# Substitutions in a nanobody directed at a SnoaL-like polyketide cyclase

The surface that this nanobody covers consists of one face of a helix and the loops around it, where aromatic and aliphatic side chains lie beside acidic and polar ones. It belongs to a SnoaL-like polyketide cyclase from unclassified Cyanobacteriota. Every structure and every effect on binding described here is computed, not measured.

Target sequence: MTYRSTEQVFRDHLALAQAGDVETDLARNFAPDCVPLTRFGTFMGHAGVRDVAQLVAEQLGPATYDYKTVGWSGELAFLEWTAATDRATIPDGADSFLIQAGQIRAMTIHDSVYPPSTASPQE

Starting nanobody sequence: QVQLQESGGGLVQPGGSLRLSCAASGSISSDMVRGWYRQAPGKQRELVAAIFSSGKTIYADSVKGRFTISRDNAKNTVYLQMNSLKPEDTAVYYCTAFDRRTRESYWGQGTQVTVSS

Folding the sequences together gives this model.
Amino acid sequence: MTYRSTEQVFRDHLALAQAGDVETDLARNFAPDCVPLTRFGTFMGHAGVRDVAQLVAEQLGPATYDYKTVGWSGELAFLEWTAATDRATIPDGADSFLIQAGQIRAMTIHDSVYPPSTASPQE
Amino acid sequence: QVQLQESGGGLVQPGGSLRLSCAASGSISSDMVRGWYRQAPGKQRELVAAIFSSGKTIYADSVKGRFTISRDNAKNTVYLQMNSLKPEDTAVYYCTAFDRRTRESYWGQGTQVTVSS
């Protein structure tokens, strides 16, 4: 039995996340019963991942993620990232992933959302 | 195009309650994520609560157990019930709608909540 390695799954996830292609990412890289753990609590399954992705997209708007630290060992993967958009800055993104049998089974997500450097609220 | 109108803000004493409303008009859809953010002067804008199309709700830790988000799809209206208010809840509160298909975000103009003795 041959599964994609942790590295193969993780690299594919990073590419699809950068492209904003949540549905392909889910179909290829996420277990149907995957569990995102976030500062807002626990989400479940592909529906949970979609909800988390929607929340991030709302906070940032269109974004290019800057992947600062990318690493893996055994079943674990780790990502540090940043993003800055006209709607928000996230300077401290950090995710970890449990990857088993070629699929992400769980992940943790940390981020803090700050205002953009020059943006103002709509008056 | 989606227009959002907040109401229900005001001045309240600590321990009091307010209920914010956010009426939406235009091309609003029940599959959009609706939410509330707040921003105090000199502070970061922060997510307070959101309600997903599935009915799942999330809250910032600072408001859990005190604030409740709810949705009335027939009226395209989202509510934020704020109980046990504290001075640190003083902020401008903005309602939001997010369309996952177009990736467009819509924001209201904001309503002031002031918690002061």

Numbering is sequential along each chain and follows no antibody scheme. In the starting model, the binder's CDR2 loop lies against target Phe40, Phe43, Asp51 and Leu55. CDR1 meets target Gln54, CDR3 covers Gln54, Ala57 and Glu58, and the framework extends the footprint to target Gln59, Tyr114 and Pro115. Each round makes one binder substitution in the best design so far and is judged against that design.

## Round 1: Lys56Trp

If we introduce Lys56Trp, what we see is much looser predicted binding. Lys56, in CDR2, rests against target Phe43, whereas the tryptophan variant cannot be placed reliably on the target. The bulky indole may be hard to accommodate, although no dependable contacts confirm this. Lysine stays.

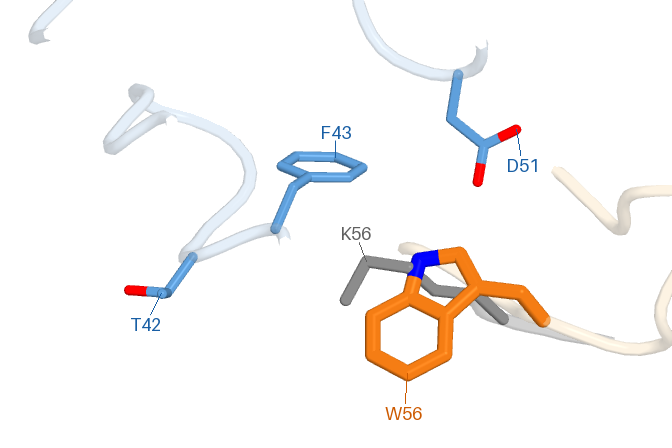
Lys56Trp, with the old side chain in gray, the new one in orange, and target Thr42, Phe43 and Asp51 in blue. These views use one predicted model apiece and draw its polar contacts as dashes; the description keeps to bonds found in a majority of the models.

## Round 2: Ile58Thr

The predicted consequence of Ile58Thr is greatly weakened binding. Ile58, in CDR2, sits against the hydrophobic cluster of target Phe40, Phe43 and Leu55, and with threonine no trustworthy complex emerges. A smaller, polar side chain probably covers this cluster poorly, and isoleucine is retained.

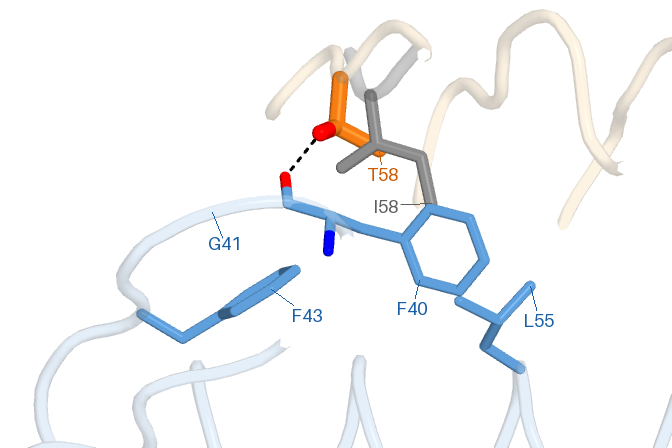
Ile58Thr beside target Phe40, Phe43 and Leu55.

## Round 3: Arg100Asp

Arg100Asp is flagged for a large gain in predicted affinity. Both residues at this CDR3 position touch target Gln54, and the contacts change elsewhere. Binder Tyr37 and Ser54 gain hydrogen bonds to target Glu58 and Asp51, respectively, and binder Phe52 reaches target Leu55. Meanwhile, binder Thr96 loses its hydrogen bond to target Glu58, and binder Phe98 loses contact with target Gln54.

Exchanging a long cation for a short anion seems to let the nanobody settle differently on the helix, though the effects of size and charge cannot be separated. Asp100 is carried forward.

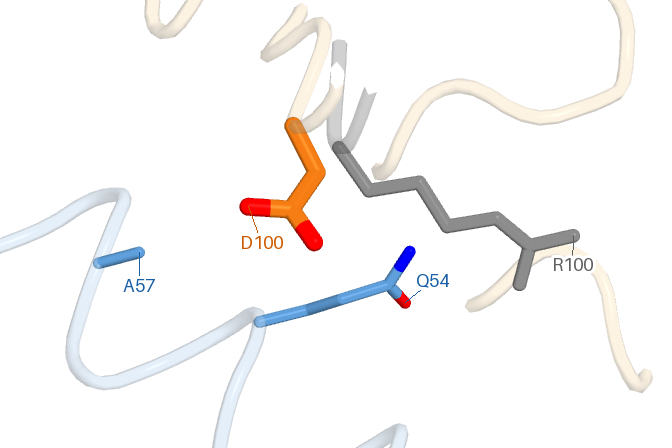
Arg100Asp with target Gln54 and Ala57.

## Round 4: Glu104Arg

If we introduce Glu104Arg, modelled binding holds steady. Neither residue at this CDR3 position makes a persistent contact with the target, which probably explains why even a charge reversal matters little. Glu104 remains.

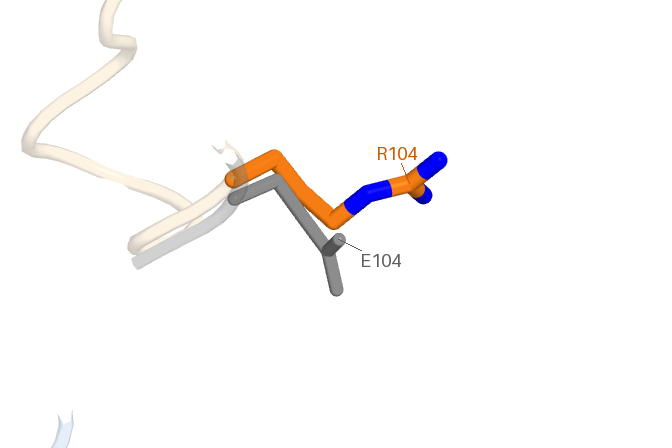
Glu104Arg, with no target residue near enough to be drawn.

## Round 5: Ser105Arg

The computed consequence of Ser105Arg is strengthened binding. Ser105, in CDR3, forms a hydrogen bond with target Arg87. Arginine instead forms a salt bridge with target Glu58, donates a hydrogen bond to its backbone, and lies against both Glu58 and Arg87. Pairing with the acid appears to outweigh the cost of placing a positive charge near target Arg87. Arg105 joins the best design so far.

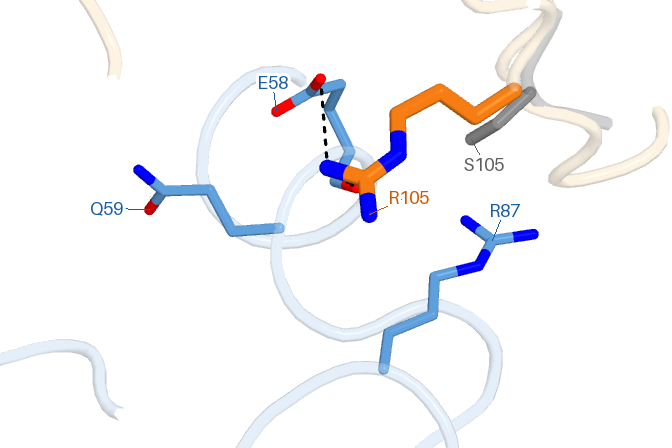
Ser105Arg among target Glu58, Gln59 and Arg87.

## Round 6: Asp100Tyr

Asp100Tyr is flagged for a loss of predicted affinity. Tyrosine keeps this CDR3 position in contact with target Gln54 and adds Ala57, so the contacts alone do not explain the loss. Since arginine also fares worse than aspartate, the position may prefer a short or acidic side chain. Asp100 is kept.

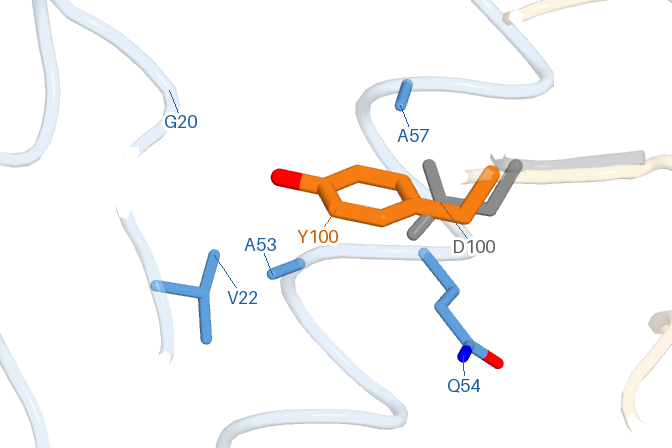
Asp100Tyr near target Val22, Ala53, Gln54 and Ala57.

## Round 7: Ser54His

With Ser54His, we see essentially unchanged predicted binding. Histidine preserves the hydrogen bond from this CDR2 position to target Asp51 and also leans against that residue, while binder Phe52 and Phe98 gain contact with target Gln54. The extra contacts bring no clear benefit, perhaps because serine already supplies the useful hydrogen bond. Ser54 stays.

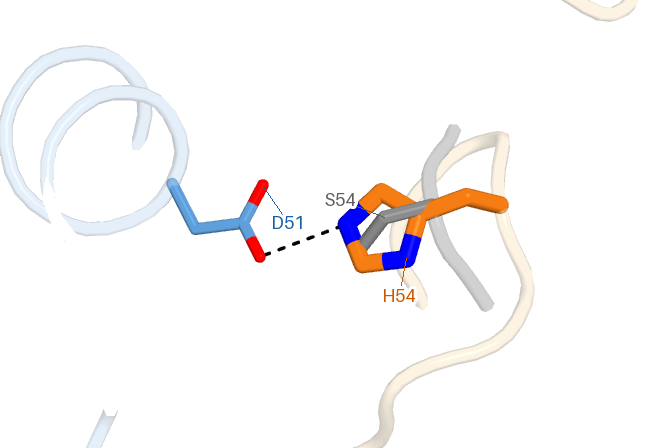
Ser54His next to target Asp51.

## Round 8: Val33Met

Val33Met results in stronger predicted binding. Val33, in CDR1, reaches only target Gln54, whereas methionine extends across Gln54, Leu55 and Glu58. Binder Phe52 also gains contact with target Gln54, and binder Ser53 forms hydrogen bonds to that glutamine through both backbone and side chain. The longer, flexible nonpolar side chain plausibly fills space along the helix and helps seat CDR2. Met33 is carried forward.

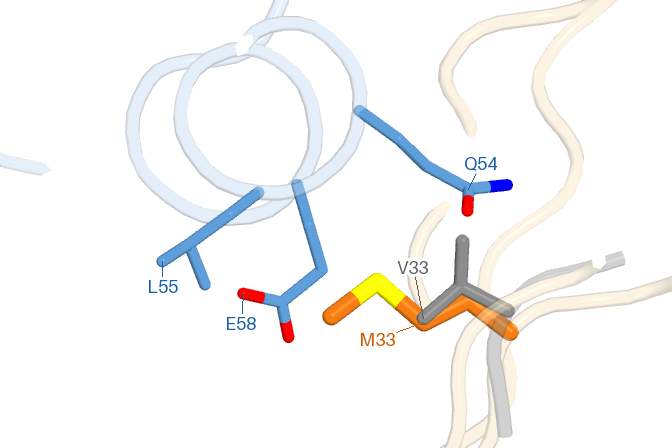
Val33Met against target Gln54, Leu55 and Glu58.

## Round 9: Phe98Met

Phe98Met registers as roughly neutral for predicted affinity. Like phenylalanine, methionine at this CDR3 position covers target Gln54, Ala57 and Glu58, suggesting that an aromatic ring is dispensable. Binder Arg103 gains contact with target Gly61, while binder Asp100 loses the hydrogen bond and packing it now has with target Gln54. Phe98 is retained.

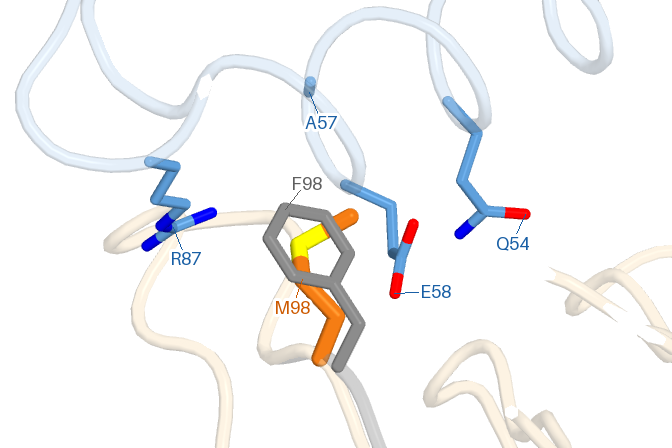
Phe98Met with target Gln54, Ala57, Glu58 and Arg87.

## Round 10: Tyr59Phe

If we introduce Tyr59Phe, computed binding stays level. Either ring at this CDR2 position only grazes target Phe40, so the hydroxyl group seems to contribute little to the interface. Tyr59 remains.

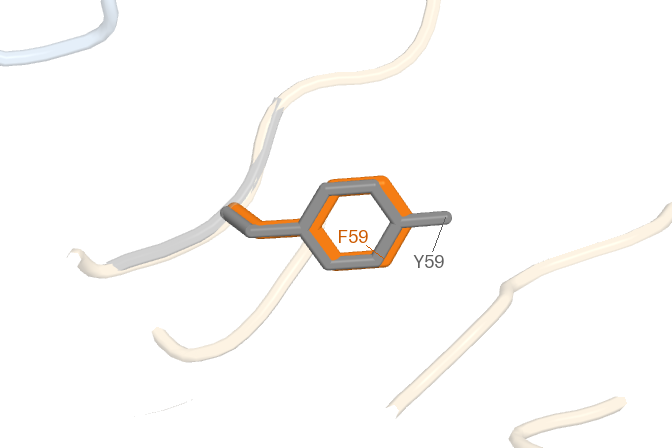
Tyr59Phe, with no target residue close enough to appear.

## Round 11: Phe98Arg

The predicted consequence of Phe98Arg is severely weakened binding. Phenylalanine lies over target Gln54, Ala57 and Glu58, but the arginine variant has no credible bound arrangement. Although target Glu58 offers an opposite charge, the likely problem is the cost of burying a charged group where a nonpolar one fits. The substitution is discarded.

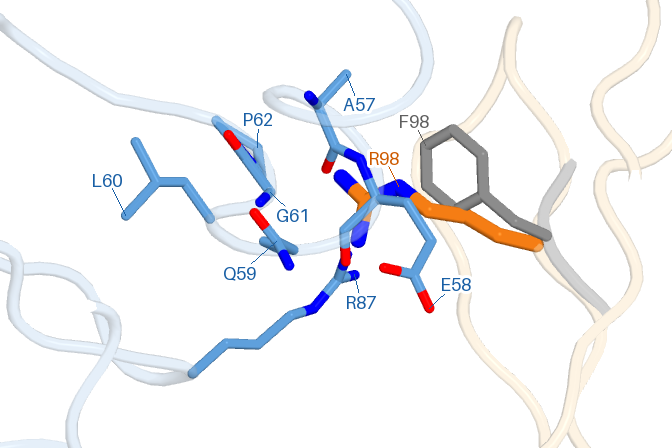
Phe98Arg, with the variant laid onto the earlier design's pose, near target Ala57, Glu58 and Arg87.

## Round 12: Arg103Asn

Arg103Asn is expected to leave affinity about the same. Arg103, in CDR3, touches target Ala57 and Pro62, and its backbone forms a hydrogen bond with target Arg87. Asparagine gives up only the Ala57 contact. Reliance on the backbone may explain this tolerance, and Arg103 stays.

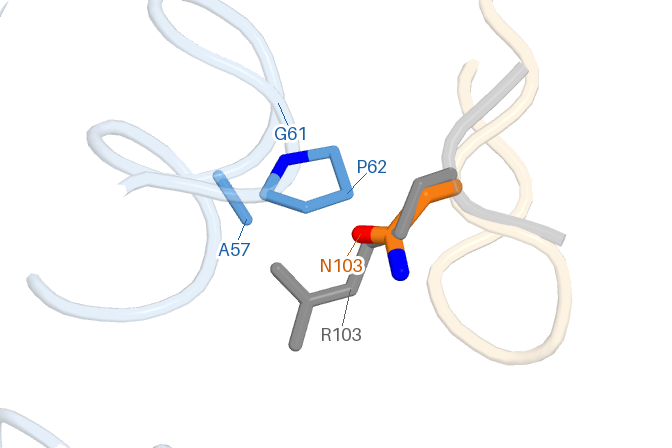
Arg103Asn beside target Ala57, Gly61 and Pro62.

## Round 13: Met33Ser

With Met33Ser, we see far looser modelled binding. Methionine spans target Gln54, Leu55 and Glu58, whereas serine merely brushes Asp51 and Gln54. The hydrogen bonds from binder Ser53 to target Gln54 and from binder Ser54 to target Asp51 also disappear.

New hydrogen bonds from binder Gln44 and Arg105 to the backbones of target Arg87 and Ala57, respectively, do not compensate. This supports the inference that nonpolar bulk in CDR1 helps position the polar groups of CDR2. Met33 is kept.

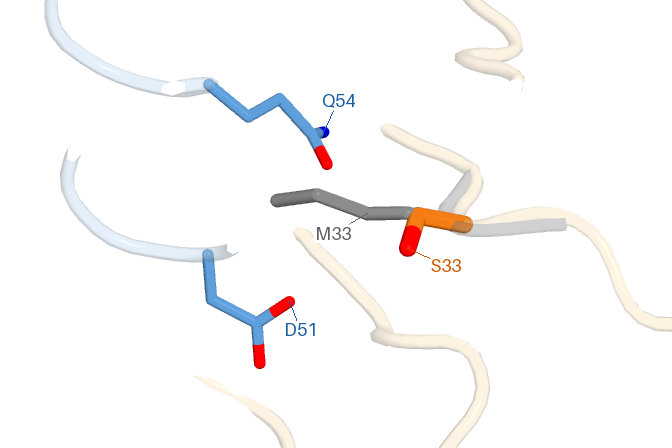
Met33Ser, with the old binder laid onto the new pose, near target Asp51 and Gln54.

## Round 14: Phe98Leu

The computed consequence of Phe98Leu is preserved binding. Leucine no longer reaches target Gln54 but still covers Ala57 and Glu58, and packing against these appears sufficient. With no clear gain, Phe98 remains.

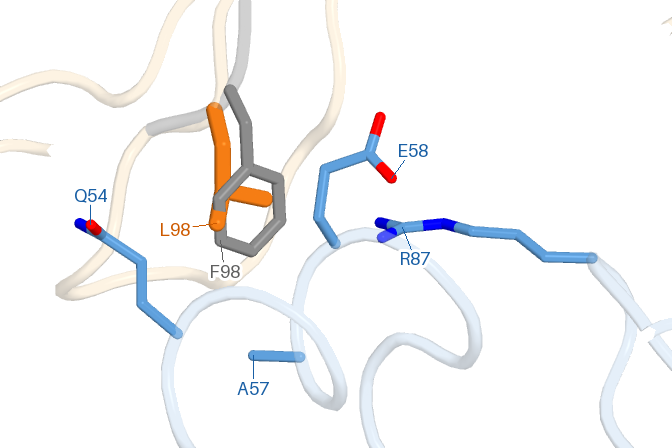
Phe98Leu alongside target Gln54, Ala57, Glu58 and Arg87.

## Round 15: Phe98Lys

Phe98Lys is flagged for a large loss of predicted affinity. With lysine replacing the ring that covers target Gln54, Ala57 and Glu58, the nanobody's placement becomes uncertain. Methionine is similarly flexible and is tolerated, so the positive charge shared by lysine and arginine is the more probable cause. Phe98 stays.

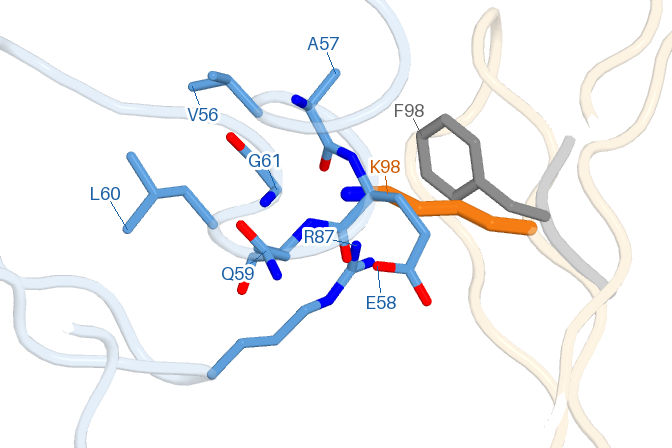
Phe98Lys, with the variant superimposed on the earlier design's pose, near target Ala57, Glu58 and Arg87.

## Round 16: Glu104Tyr

If we introduce Glu104Tyr, predicted binding is steady. In the best design so far, Glu104 only skims target Arg87, and tyrosine does the same. As with arginine earlier, the side chain seems too peripheral to matter, and Glu104 is retained.

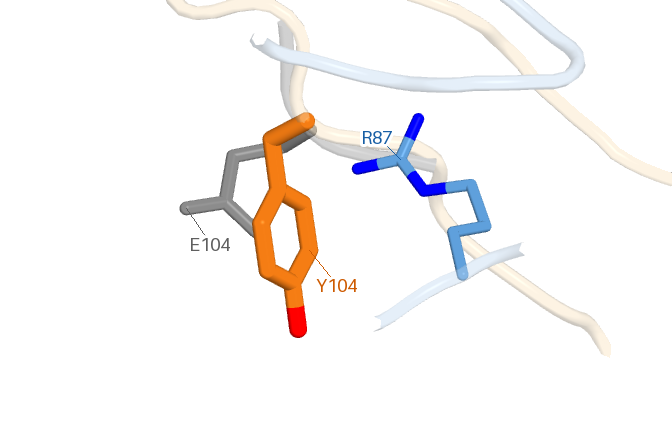
Glu104Tyr near target Arg87.

## Round 17: Phe98Tyr

Phe98Tyr has the effect of preserving modelled binding. Tyrosine keeps contact with target Ala57 and Glu58 but loses Gln54, and binder Arg103 no longer touches target Ala57. The site apparently accepts a hydroxyl on an uncharged ring without profiting from it. The substitution is not adopted.

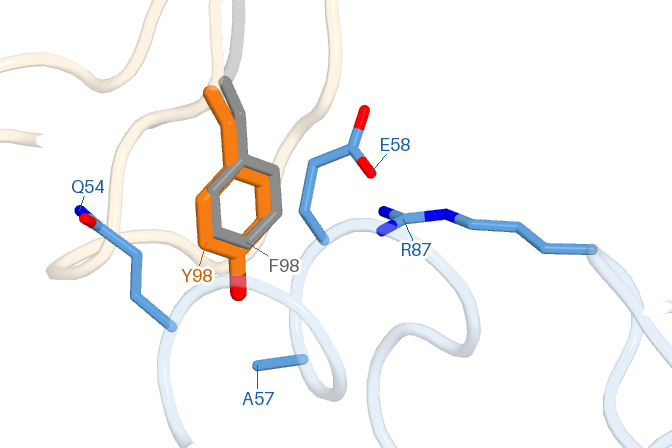
Phe98Tyr with target Gln54, Ala57, Glu58 and Arg87.

## Round 18: Lys56Tyr

Lys56Tyr registers little change in predicted affinity. Lys56 now touches target Phe43 and Asp51. Tyrosine keeps the Phe43 contact and trades Asp51 for a hydrogen bond to the backbone of target Thr42. The earlier tryptophan result therefore more likely reflects size or shape than lost charge, although it comes from a different background. Lys56 remains.

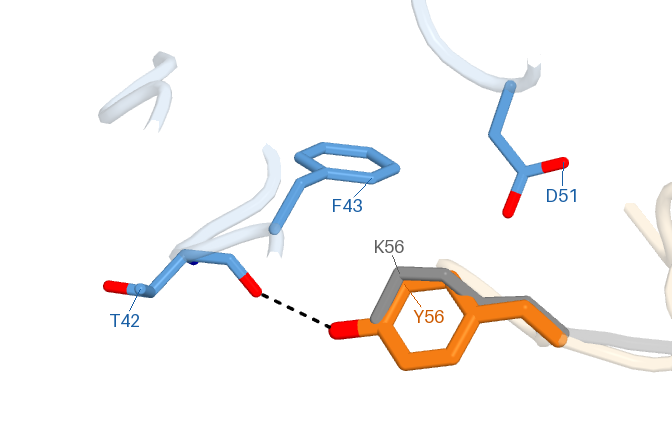
Lys56Tyr beside target Thr42, Phe43 and Asp51.

## Round 19: Arg103Lys

With Arg103Lys, we see much the same computed binding. Like asparagine, lysine loses target Ala57 but retains the contact with target Pro62 and the backbone hydrogen bond to target Arg87. Binder Asp100 also loses its hydrogen bond and packing with target Gln54, at no evident net cost. Arg103 is kept.

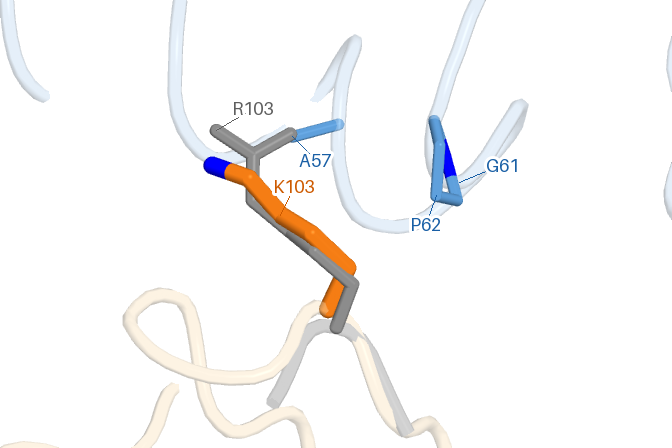
Arg103Lys near target Ala57, Gly61 and Pro62.

## The resulting design

The best design overall is Val33Met + Arg100Asp + Ser105Arg. It is predicted to bind far better than the starting nanobody, and its interface is modelled with confidence.

Final sequence: QVQLQESGGGLVQPGGSLRLSCAASGSISSDMMRGWYRQAPGKQRELVAAIFSSGKTIYADSVKGRFTISRDNAKNTVYLQMNSLKPEDTAVYYCTAFDDRTRERYWGQGTQVTVSS

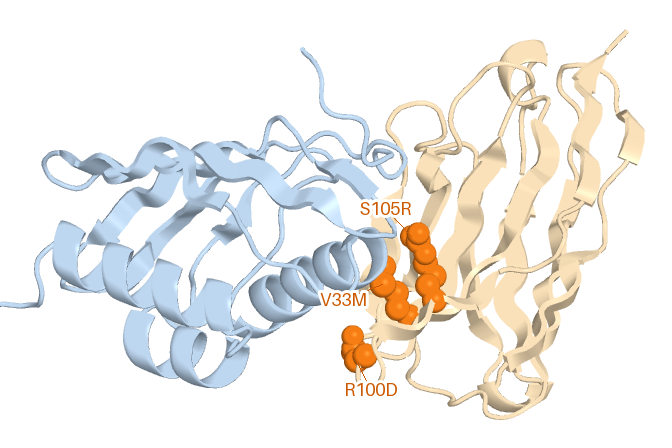
The whole final complex, with the target in pale blue, the binder in pale orange, and the side chains of Val33Met + Arg100Asp + Ser105Arg as orange spheres.

## What this target asks of a binder

The predictions favor nonpolar coverage of the target helix and the adjacent phenylalanines. Binder position 33 does best with the reach of methionine, and Ile58, alongside Phe52, covers the target's hydrophobic cluster around Phe43 and Leu55. Binder position 98 needs a sizeable uncharged side chain over target Ala57 and Glu58, with phenylalanine, methionine, leucine and tyrosine serving about equally.

Around this core, the models favor a short acidic residue at binder position 100, an arginine at 105 to pair with target Glu58, and hydrogen bonding from binder positions 37, 53 and 54 to target Glu58, Gln54 and Asp51, respectively. Binder positions 59, 103 and 104 tolerate the substitutions tried but gain nothing from them.

In the binder, the predictions argue against a positive charge at 98, a small polar residue at 33 or 58, arginine or tyrosine at 100, and tryptophan at 56.